# Reshaping a nanobody against RipA

The target is the HTH-type transcriptional regulator RipA from Actinomycetota: MIVATFPMGPGSVFDWHAHPDHQLAWSSSGVLTVRSEDSTWVLPPTRALWIPAGVPHQTLSSGSATMQTLYVRPAGCPISWPAPTPVAASLLLAELIAYLDSDTLDAQRRARGEAVLADLLEPVGLATIELRMPAGEPARRVAQALRANPADKRTLADWGREVAASGRTLERAFLADTGVPFARWRTLLRLRAALPALAAGEPVGNVARHVGYESTSAFVAAFSRETGTTPAAHFRRRAGATDPDTSRPASD

The starting binder is a nanobody: QVQLQESGGGLVQAGGSLRLSCAASGRTRRIITMGWFRQAPGKEREFVATINLRPLLTYYTDSVKGRFTISRDNAKNTVYLQMNSLKPDDTAVYYCAASRYGYTDYSPEGNYDYWGQGTQVTVSS

Modelled complex:
């Protein structure tokens, strides 16, 4: 395994690429976004993504991040997952990556550390939010404006006046091109736009307001419906493990 | 603890080709990025091309794009700059540089930890 460190400033992008090594994408600080053909993952330091060899992907950082990624030769690798797989990034995994990022380890110590690292890779659920853009005008113009400002509250009728089209024409175009009605498309856009701020630990109420929700409870309900988890819980470090404390009564 | 040695510079007529080589030696395990900078007489040193060794990604300054190709030989810890369709404006001292970090785009010279001594490229009209 090879550890490579990538300091990433705000707006940094590794454009679409593939490589013959497996990759464990992880950041020691900040939030990474990884895109594949079909999916997008938002990775705070509590999550990593296993990217199988040959899978095309793109890596982004909206804020500052330090990516410390592992490249693993497929030959002799015990992991054969066929698709990008989110894994929990425990404190032990993080420290082991730092340990392997040394040029002073002998071959035997390095091999033992690599074997332990492979044992620590435990798949977790990490919801993705799929969003297609409309292909044609004028719906594409509406969608681009909403991507630039997810909190925009204009109705399809309002947008129809802006782009000189009927609301019915826009609704039909969104459904045909994206597979979902406009109202759901906008909900998915807002939830996806919320993920980096949630992953950075920003207060849920502030995130909800910034992406256009008037009520925190409406945002939490929408997020939970689309992802299967609450905004507060989604990025917790111990995701994927059975937690006996999740049902325990609070006793402050 | 990394040494960089350039070779392959020289005099060439406009429209000609040269290949520069940069061999890295010493503790090279953590070298992620290697690249080329150049300095023409009376000008500041400018970025030419870089290659991230993991993953293998390349970046070029606009004035050389399509004419220059950066590549690597991992077995020899060597990076090459193939320079085709050379112009008199390409005349400069070409420096090899290396970093322990990877980058998402070109990098300012301040991000490079190790530098070679340079090799002269002269393109006659």
């Amino acid at each position: 395994m090879i550890v490579a460190t990538f300091p990433m400033g705000p707006g940094s992008v590794f454009d679409w690429h593939a490589h013959p090594d497996h990759q464990l994408a992880w950041s020691s600080s900040g939030v990474l976004t990884v895109r594949s053909e079909d999916s997008t993952w938002v990775l705070p330091p509590t999550r990593a993504l296993w990217i199988p060899a040959g899978v095309p992907h793109q890596t982004l950082s909206s804020g500052s991040a330090t990516m410390q990624t592992l490249y693993v030769r497929p030959a002799g690798c015990p992991i054969s997952w066929p698709a990008p797989t989110p894994v929990a990034a425990s404190l032990l995994l993080a420290e082991l990556i730092a340990y392997l990022d040394s040029d002073t380890l002998d071959a035997q110590r390095r091999a033992r550390g690599e074997a332990v690292l492979a044992d620590l890779l435990e798949p977790v659920g990490l919801a993705t939010i799929e969003l297609r853009m409309p292909a044609g005008e004028p719906a594409r113009r509406v969608a681009q404006a909403l991507r630039a400002n997810p909190a925009d509250k204009r109705t399809l009728a309002d947008w129809g006046r802006e782009v000189a089209a009927s609301g019915r024409t826009l609704e039909r175009a969104f459904l045909a091109d994206t597979g979902v009605p406009f109202a759901r498309w906008r909900t998915l856009l807002r939830l996806r736009a919320a993920l980096p701020a949630l992953a950075a630990g920003e207060p849920v109420g502030n995130v909800a307001r910034h992406v256009g929700y008037e009520s925190t409870s409406a945002f939490v309900a929408a997020f939970s419906r689309e992802t299967g988890t609450t905004p507060a819980a989604h990025f917790r470090r111990r995701a994927g493990a059975t937690d006996p404390d999740t049902s325990r009564p609070a006793s402050d | 603890q990394v040494q960089l040695q350039e070779s392959g510079g020289g005099l060439v007529q406009a429209g000609g080709s040269l290949r520069l080589s940069c061999a890295a030696s010493g503790r090279t395990r953590r070298i992620i990025t290697m690249g080329w900078f150049r300095q023409a007489p009376g000008k500041e040193r400018e970025f030419v091309a870089t290659i991230n060794l993991r993953p293998l990604l390349t970046y070029y300054t606009d004035s050389v794009k399509g004419r220059f190709t950066i590549s690597r030989d991992n077995a020899k810890n060597t990076v090459y700059l193939q320079m085709n369709s050379l112009k008199p404006d390409d005349t400069a001292v070409y420096y090899c540089a290396a970093s322990r970090y990877g980058y998402t785009d070109y990098s300012p010279e301040g991000n490079y930890d190790y530098w070679g001594q340079g090799t002269q490229v002269t393109v006659s009209s």

The site centers on RipA strands carrying I2 to P7, S12 to F14, and Y71. Around them lie loop residues H17, H19, D21, D101 and D103, and the helix residue R110. The nanobody's CDR1 reaches the charged patch around D103, CDR2 meets the aromatic side chains, and CDR3 runs alongside T5 and P7.

All structures and outcomes here come from prediction, with nothing measured. Numbering is sequential along each chain, not an antibody scheme. Replacements are always in the binder, and each candidate is built on and compared with the best design so far, called the reference.

## The three loops on the strands

The R29K/Y101R form of the binder is predicted to grip the target far less tightly. In CDR1, R29 lies against RipA's R110 despite their shared charge, whereas lysine only grazes RipA's I2. In CDR3, arginine keeps the tyrosine's contacts with the target's T5 and P7. These modest shifts do not explain so large a drop.

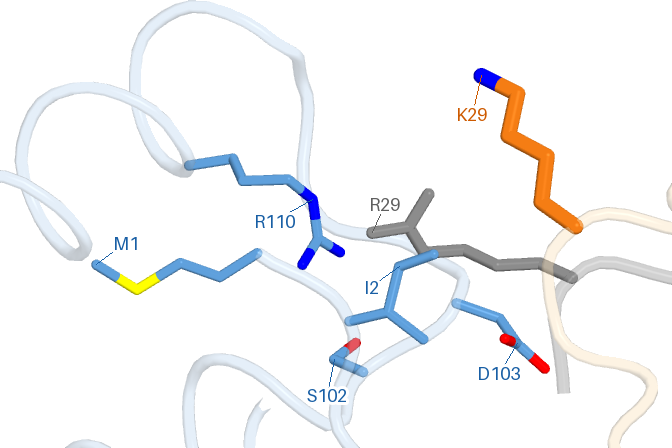
R29K near RipA's I2, D103 and R110, with the old side chain gray, the new one orange and target residues blue. Dashes in these pictures mark polar contacts in a single prediction; a bond that most other predictions lack is treated as absent in the text.

Next is N52R/Y59F/T104I, and the computed verdict is a large loss. In CDR2, R52 presses on RipA's F6 and F14, which asparagine only brushed, while position 59 loses its faint touch on F14. In CDR3, I104 adds the target's S12 to its V13 and F14 contacts. The binder's L57 also leaves F14, so crowding around that ring is one possible cause.

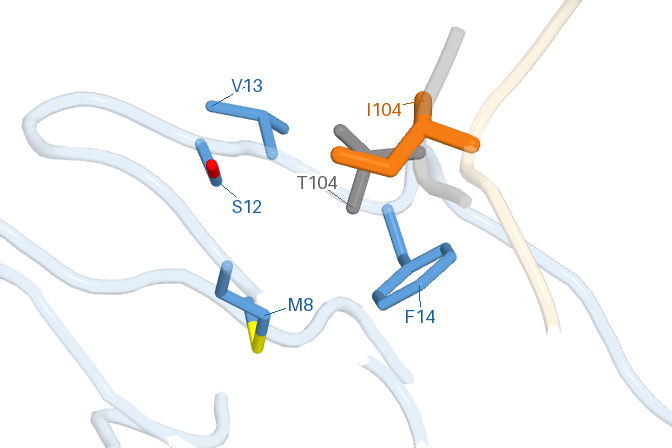
T104I beside RipA's S12, V13 and F14.

With R54Y, the binder is expected to hold the target more firmly. Both side chains at this CDR2 position rest on RipA's I2 and Y71. The partners are unchanged, so the benefit probably comes from a neutral ring suiting this hydrophobic spot better than a flexible, charged chain. R54Y enters the reference.

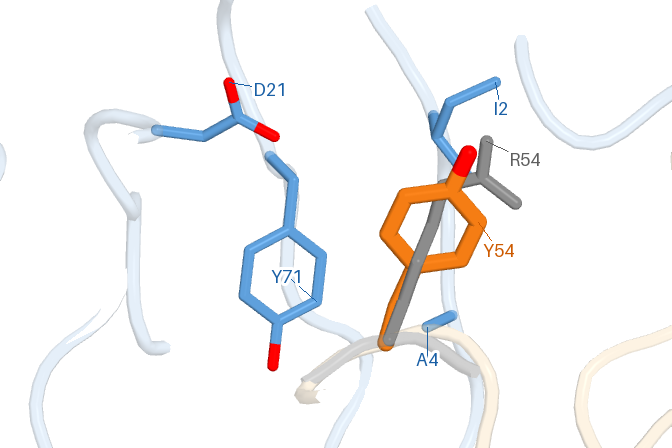
R54Y with RipA's I2 and Y71.

## The charged patch and its neighbors

R29K/L57F is predicted to reduce affinity. In this reference, R29 hydrogen-bonds to the backbone of RipA's M1 and touches D103 and R110, while lysine finds no lasting partner. In CDR2, F57 keeps the leucine's contact with the target's F14 and adds H17. R29K has now appeared in two losses, though never alone.

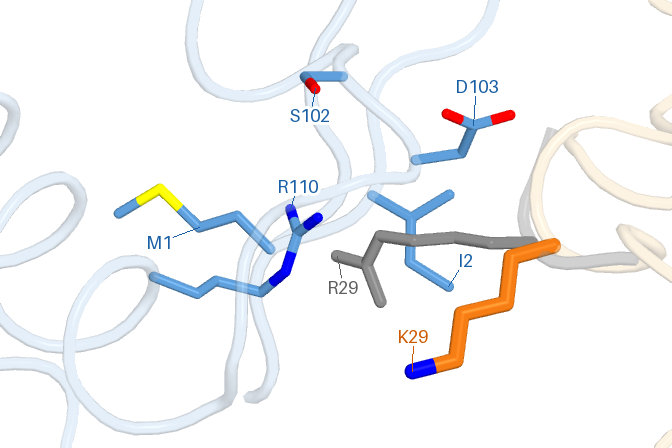
R29K near RipA's M1, D103 and R110.

The R29T/Y101E/G102N form is modelled as gripping far less tightly. It has no reliable placement on RipA, so its new contacts cannot be read. The replacements disturb R29's bond to the target's M1, Y101's packing on T5 and P7, and G102, whose backbone hydrogen-bonds to that of T5. Any of the three could be responsible.

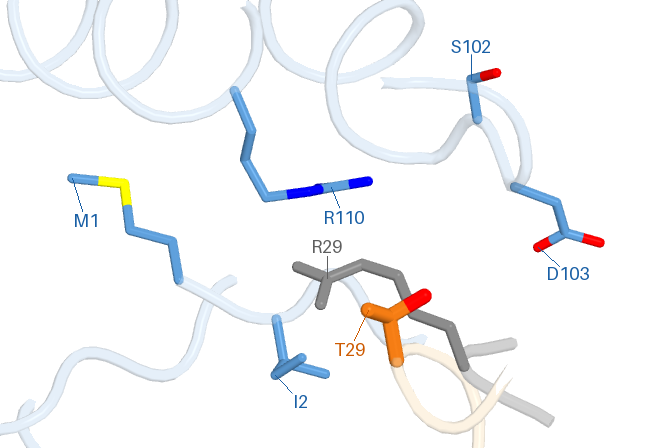
Position 29, site of R29T, near RipA's M1, D103 and R110.

## CDR2 and the aromatic patch

For L57M, the computed verdict is neutral. Methionine sits against RipA's F14 just as leucine does, as might be expected of two similarly sized hydrophobic residues. The reference keeps leucine.

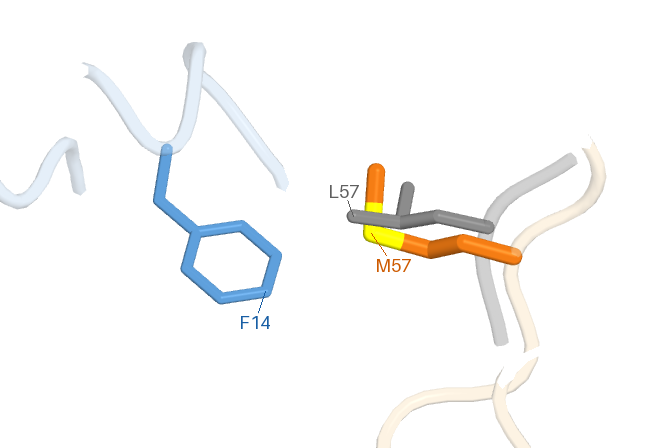
L57M next to RipA's F14.

With P55M/L57M, the binder is predicted to hold on more firmly. In this reference, P55 touches RipA's H17, H19 and Y71, whereas M55 contacts F6, F14 and H17. M57 now extends beyond F14 to D15 and H17, and the binder's framework residue K76 gains a salt bridge to RipA's D21.

Since L57M alone is neutral, the gain points to P55M, by itself or in cooperation with M57. A long, flexible side chain plausibly fits among the rings better than proline. Both replacements are carried forward.

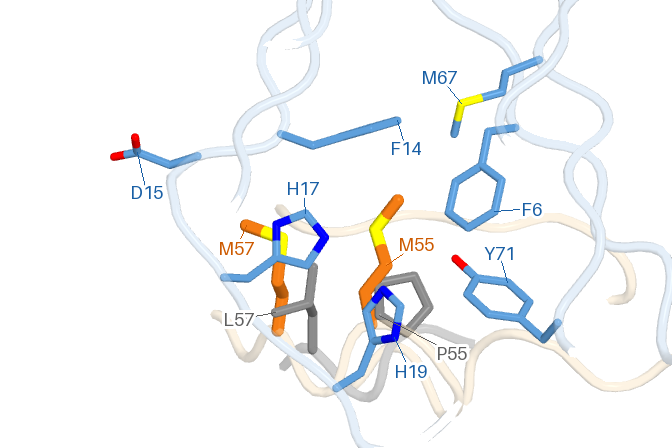
P55M and L57M among RipA's F6, F14, D15 and H17.

I32W/N52V/T104L is predicted to reduce affinity sharply, and the model cannot settle on a placement. In the reference, CDR1's I32 rests on RipA's A4, N52 on F6 and T104 on F14. Tryptophan may be too bulky for the space over A4, but three simultaneous changes leave the cause open.

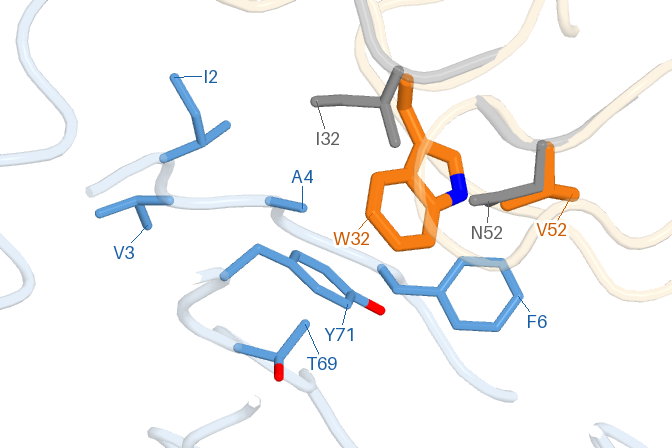
I32W and N52V near RipA's A4 and F6.

## The rim and the strand edge

The G110D form is expected to grip about as tightly as the reference. Neither residue at this CDR3 position keeps contact with RipA, which probably explains the indifference. The binder's R27 and R30 form salt bridges with the target's D103 while R30 loses the one to D101, with no evident net benefit. Glycine stays.

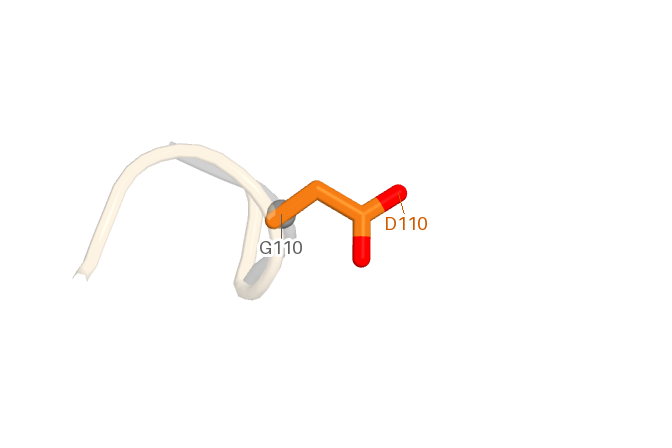
G110D, with no target residue close enough to be drawn.

For R27H/N52L/Y101K, the computed verdict is a gain. CDR1's R27 hydrogen-bonds to the backbone of RipA's D103, a residue that histidine merely skims. Position 52 shifts from the target's F6 to F14, and K101 preserves the contacts with T5 and P7. The binder's I32 also picks up F6, and its L56 reaches H19.

Better hydrophobic packing around the rings is a reasonable explanation, although no single replacement can claim it. All three join the reference.

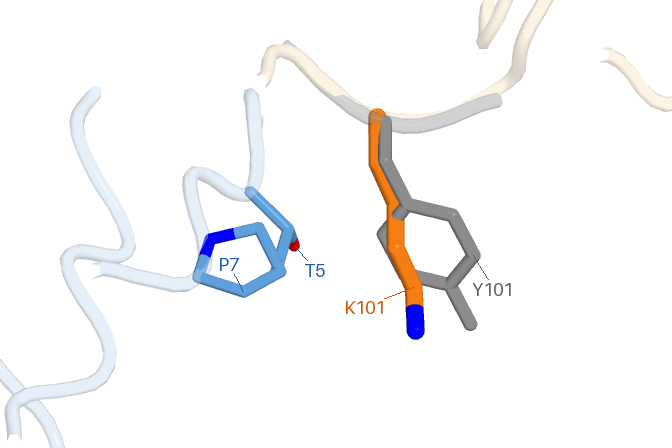
Y101K alongside RipA's T5 and P7.

With M55N/Y103M, the binder is predicted to hold the target less firmly. N55 gives up RipA's F6 and F14 and sits by H17, H19 and Y71, much as proline did. In CDR3, Y103 rests on the target's P7, while methionine leaves it and only brushes F6 and F14. K101 loses T5 as well. Weaker packing at either replaced position could account for the loss.

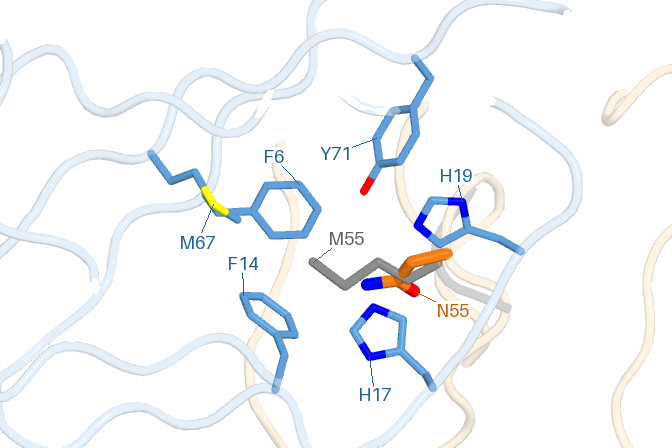
M55N among RipA's F6, F14, H17, H19 and Y71.

M57L/K101Y, which restores two starting residues, is predicted to preserve affinity. Leucine keeps RipA's F14 and H17 but drops D15, and tyrosine covers T5 and P7 as lysine does. Unless the two effects cancel, both positions have some latitude, and the earlier three-way gain more likely comes from N52L or R27H. The reference is unchanged.

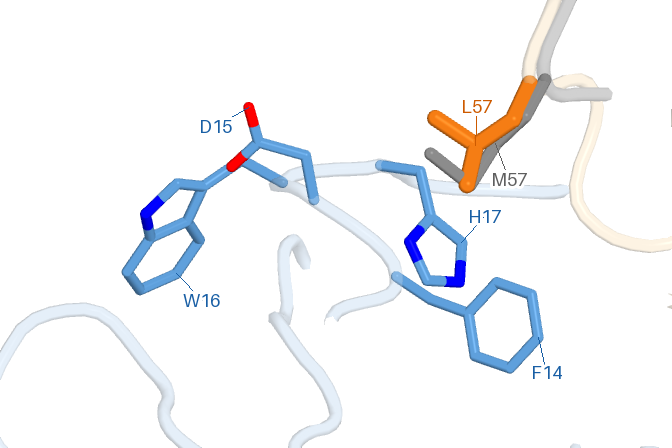
M57L beside RipA's F14, D15 and H17.

## The two flanks of the site

The Y54Q/G102A form is modelled as gripping far less tightly. Glutamine retains RipA's Y71 but loses I2. A102 keeps the backbone bond to the target's T5, and its methyl group meets F6. Meanwhile the binder's I32, L56 and K76 lose F6, H19 and D21, respectively. Either the missing ring or the added methyl could be unsettling the fit.

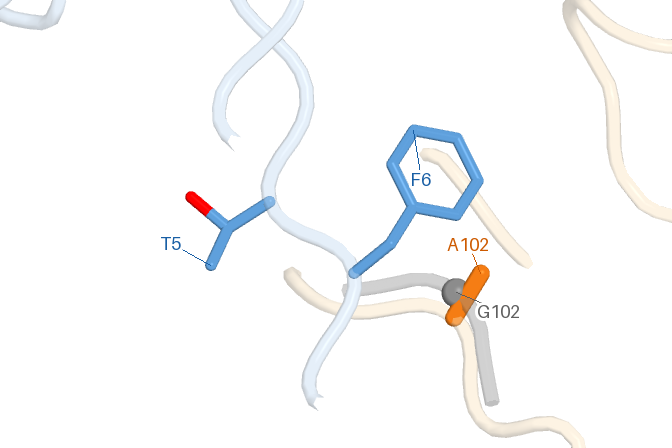
G102A against RipA's T5 and F6.

For R29H/R100L, the computed verdict is neutral. Histidine gives up R29's bond to RipA's M1 and its packing on R110, and only lightly touches I2 and D103. Position 100 in CDR3 has no lasting target contact either way. R29 therefore looks dispensable here, perhaps because shedding the repulsion from R110 offsets the lost bond, though this would not explain the lysine results. Neither replacement is kept.

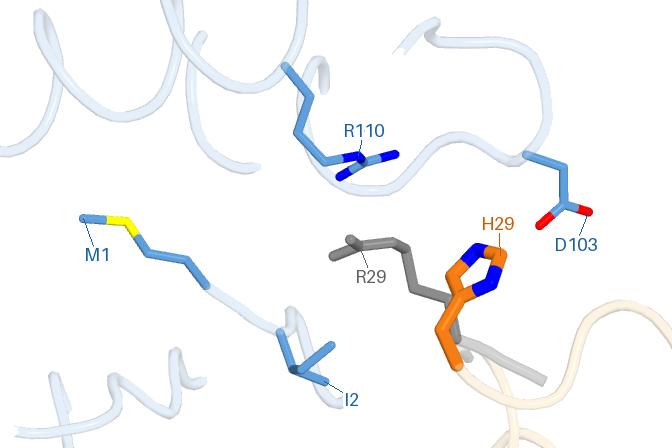
R29H near RipA's M1, I2, D103 and R110.

With Y54N/G102N/T104F, the binder is expected to hold on far less firmly. N54, like glutamine, keeps RipA's Y71 and loses I2. N102 touches the target's F6 but forfeits the backbone bond to T5. F104 spreads from F14 to M8 and S12, yet the binder's K101 and Y103 both lose P7, and K101 loses T5 too. CDR3 appears to be pulled off the strand edge.

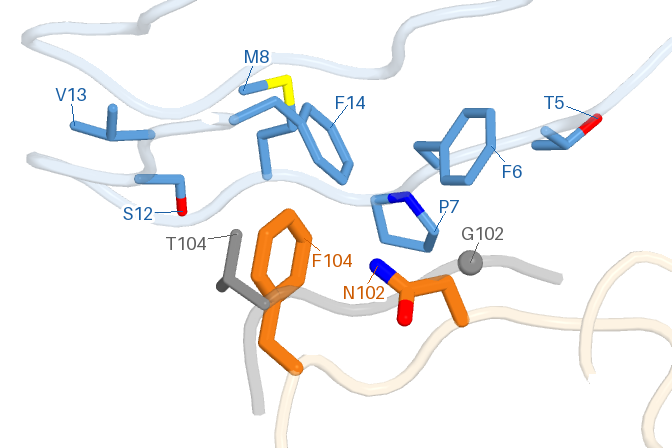
T104F and G102N near RipA's T5, F6, M8, S12 and F14.

## What RipA wants from a binder

The best design carries R27H/N52L/R54Y/P55M/L57M/Y101K. It has a confidently modelled interface and is predicted to bind far better than the starting nanobody.

Its sequence is: QVQLQESGGGLVQAGGSLRLSCAASGHTRRIITMGWFRQAPGKEREFVATILLYMLMTYYTDSVKGRFTISRDNAKNTVYLQMNSLKPDDTAVYYCAASRKGYTDYSPEGNYDYWGQGTQVTVSS

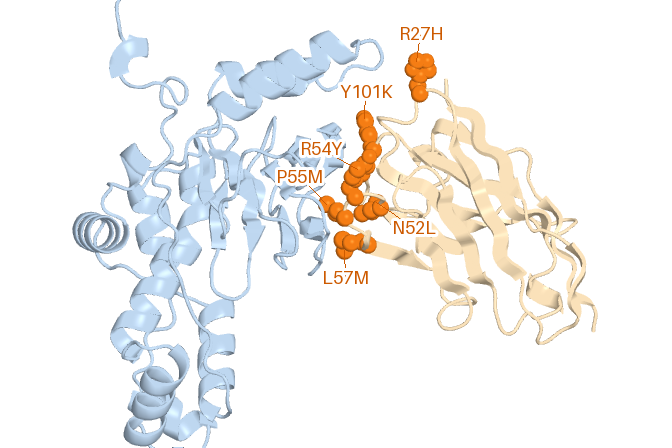
The final complex, with RipA pale blue, the binder pale orange and side chains that differ from the start as orange spheres.

The predictions favor a largely hydrophobic CDR2. The clearest evidence is for tyrosine at 54, over RipA's I2 and Y71, followed by methionine at 55, among F6, F14 and H17. Leucine at 52 and either methionine or leucine at 57 complete the cover of F14.

In CDR3, they favor keeping G102 with its backbone bond to the target's T5, Y103 on P7, and the small T104 beside F14. Position 101 accepts lysine or tyrosine. In CDR1, I32 rests on RipA's A4 and F6, and R30 pairs with D101 and D103, although R30 is never varied.

The changes to be wary of are polar amides at 54 or 55, any side chain at 102, larger hydrophobic residues at 104, and lysine at 29. Each appears only in candidates predicted to bind less well, but always with other replacements, so these remain cautions rather than isolated effects.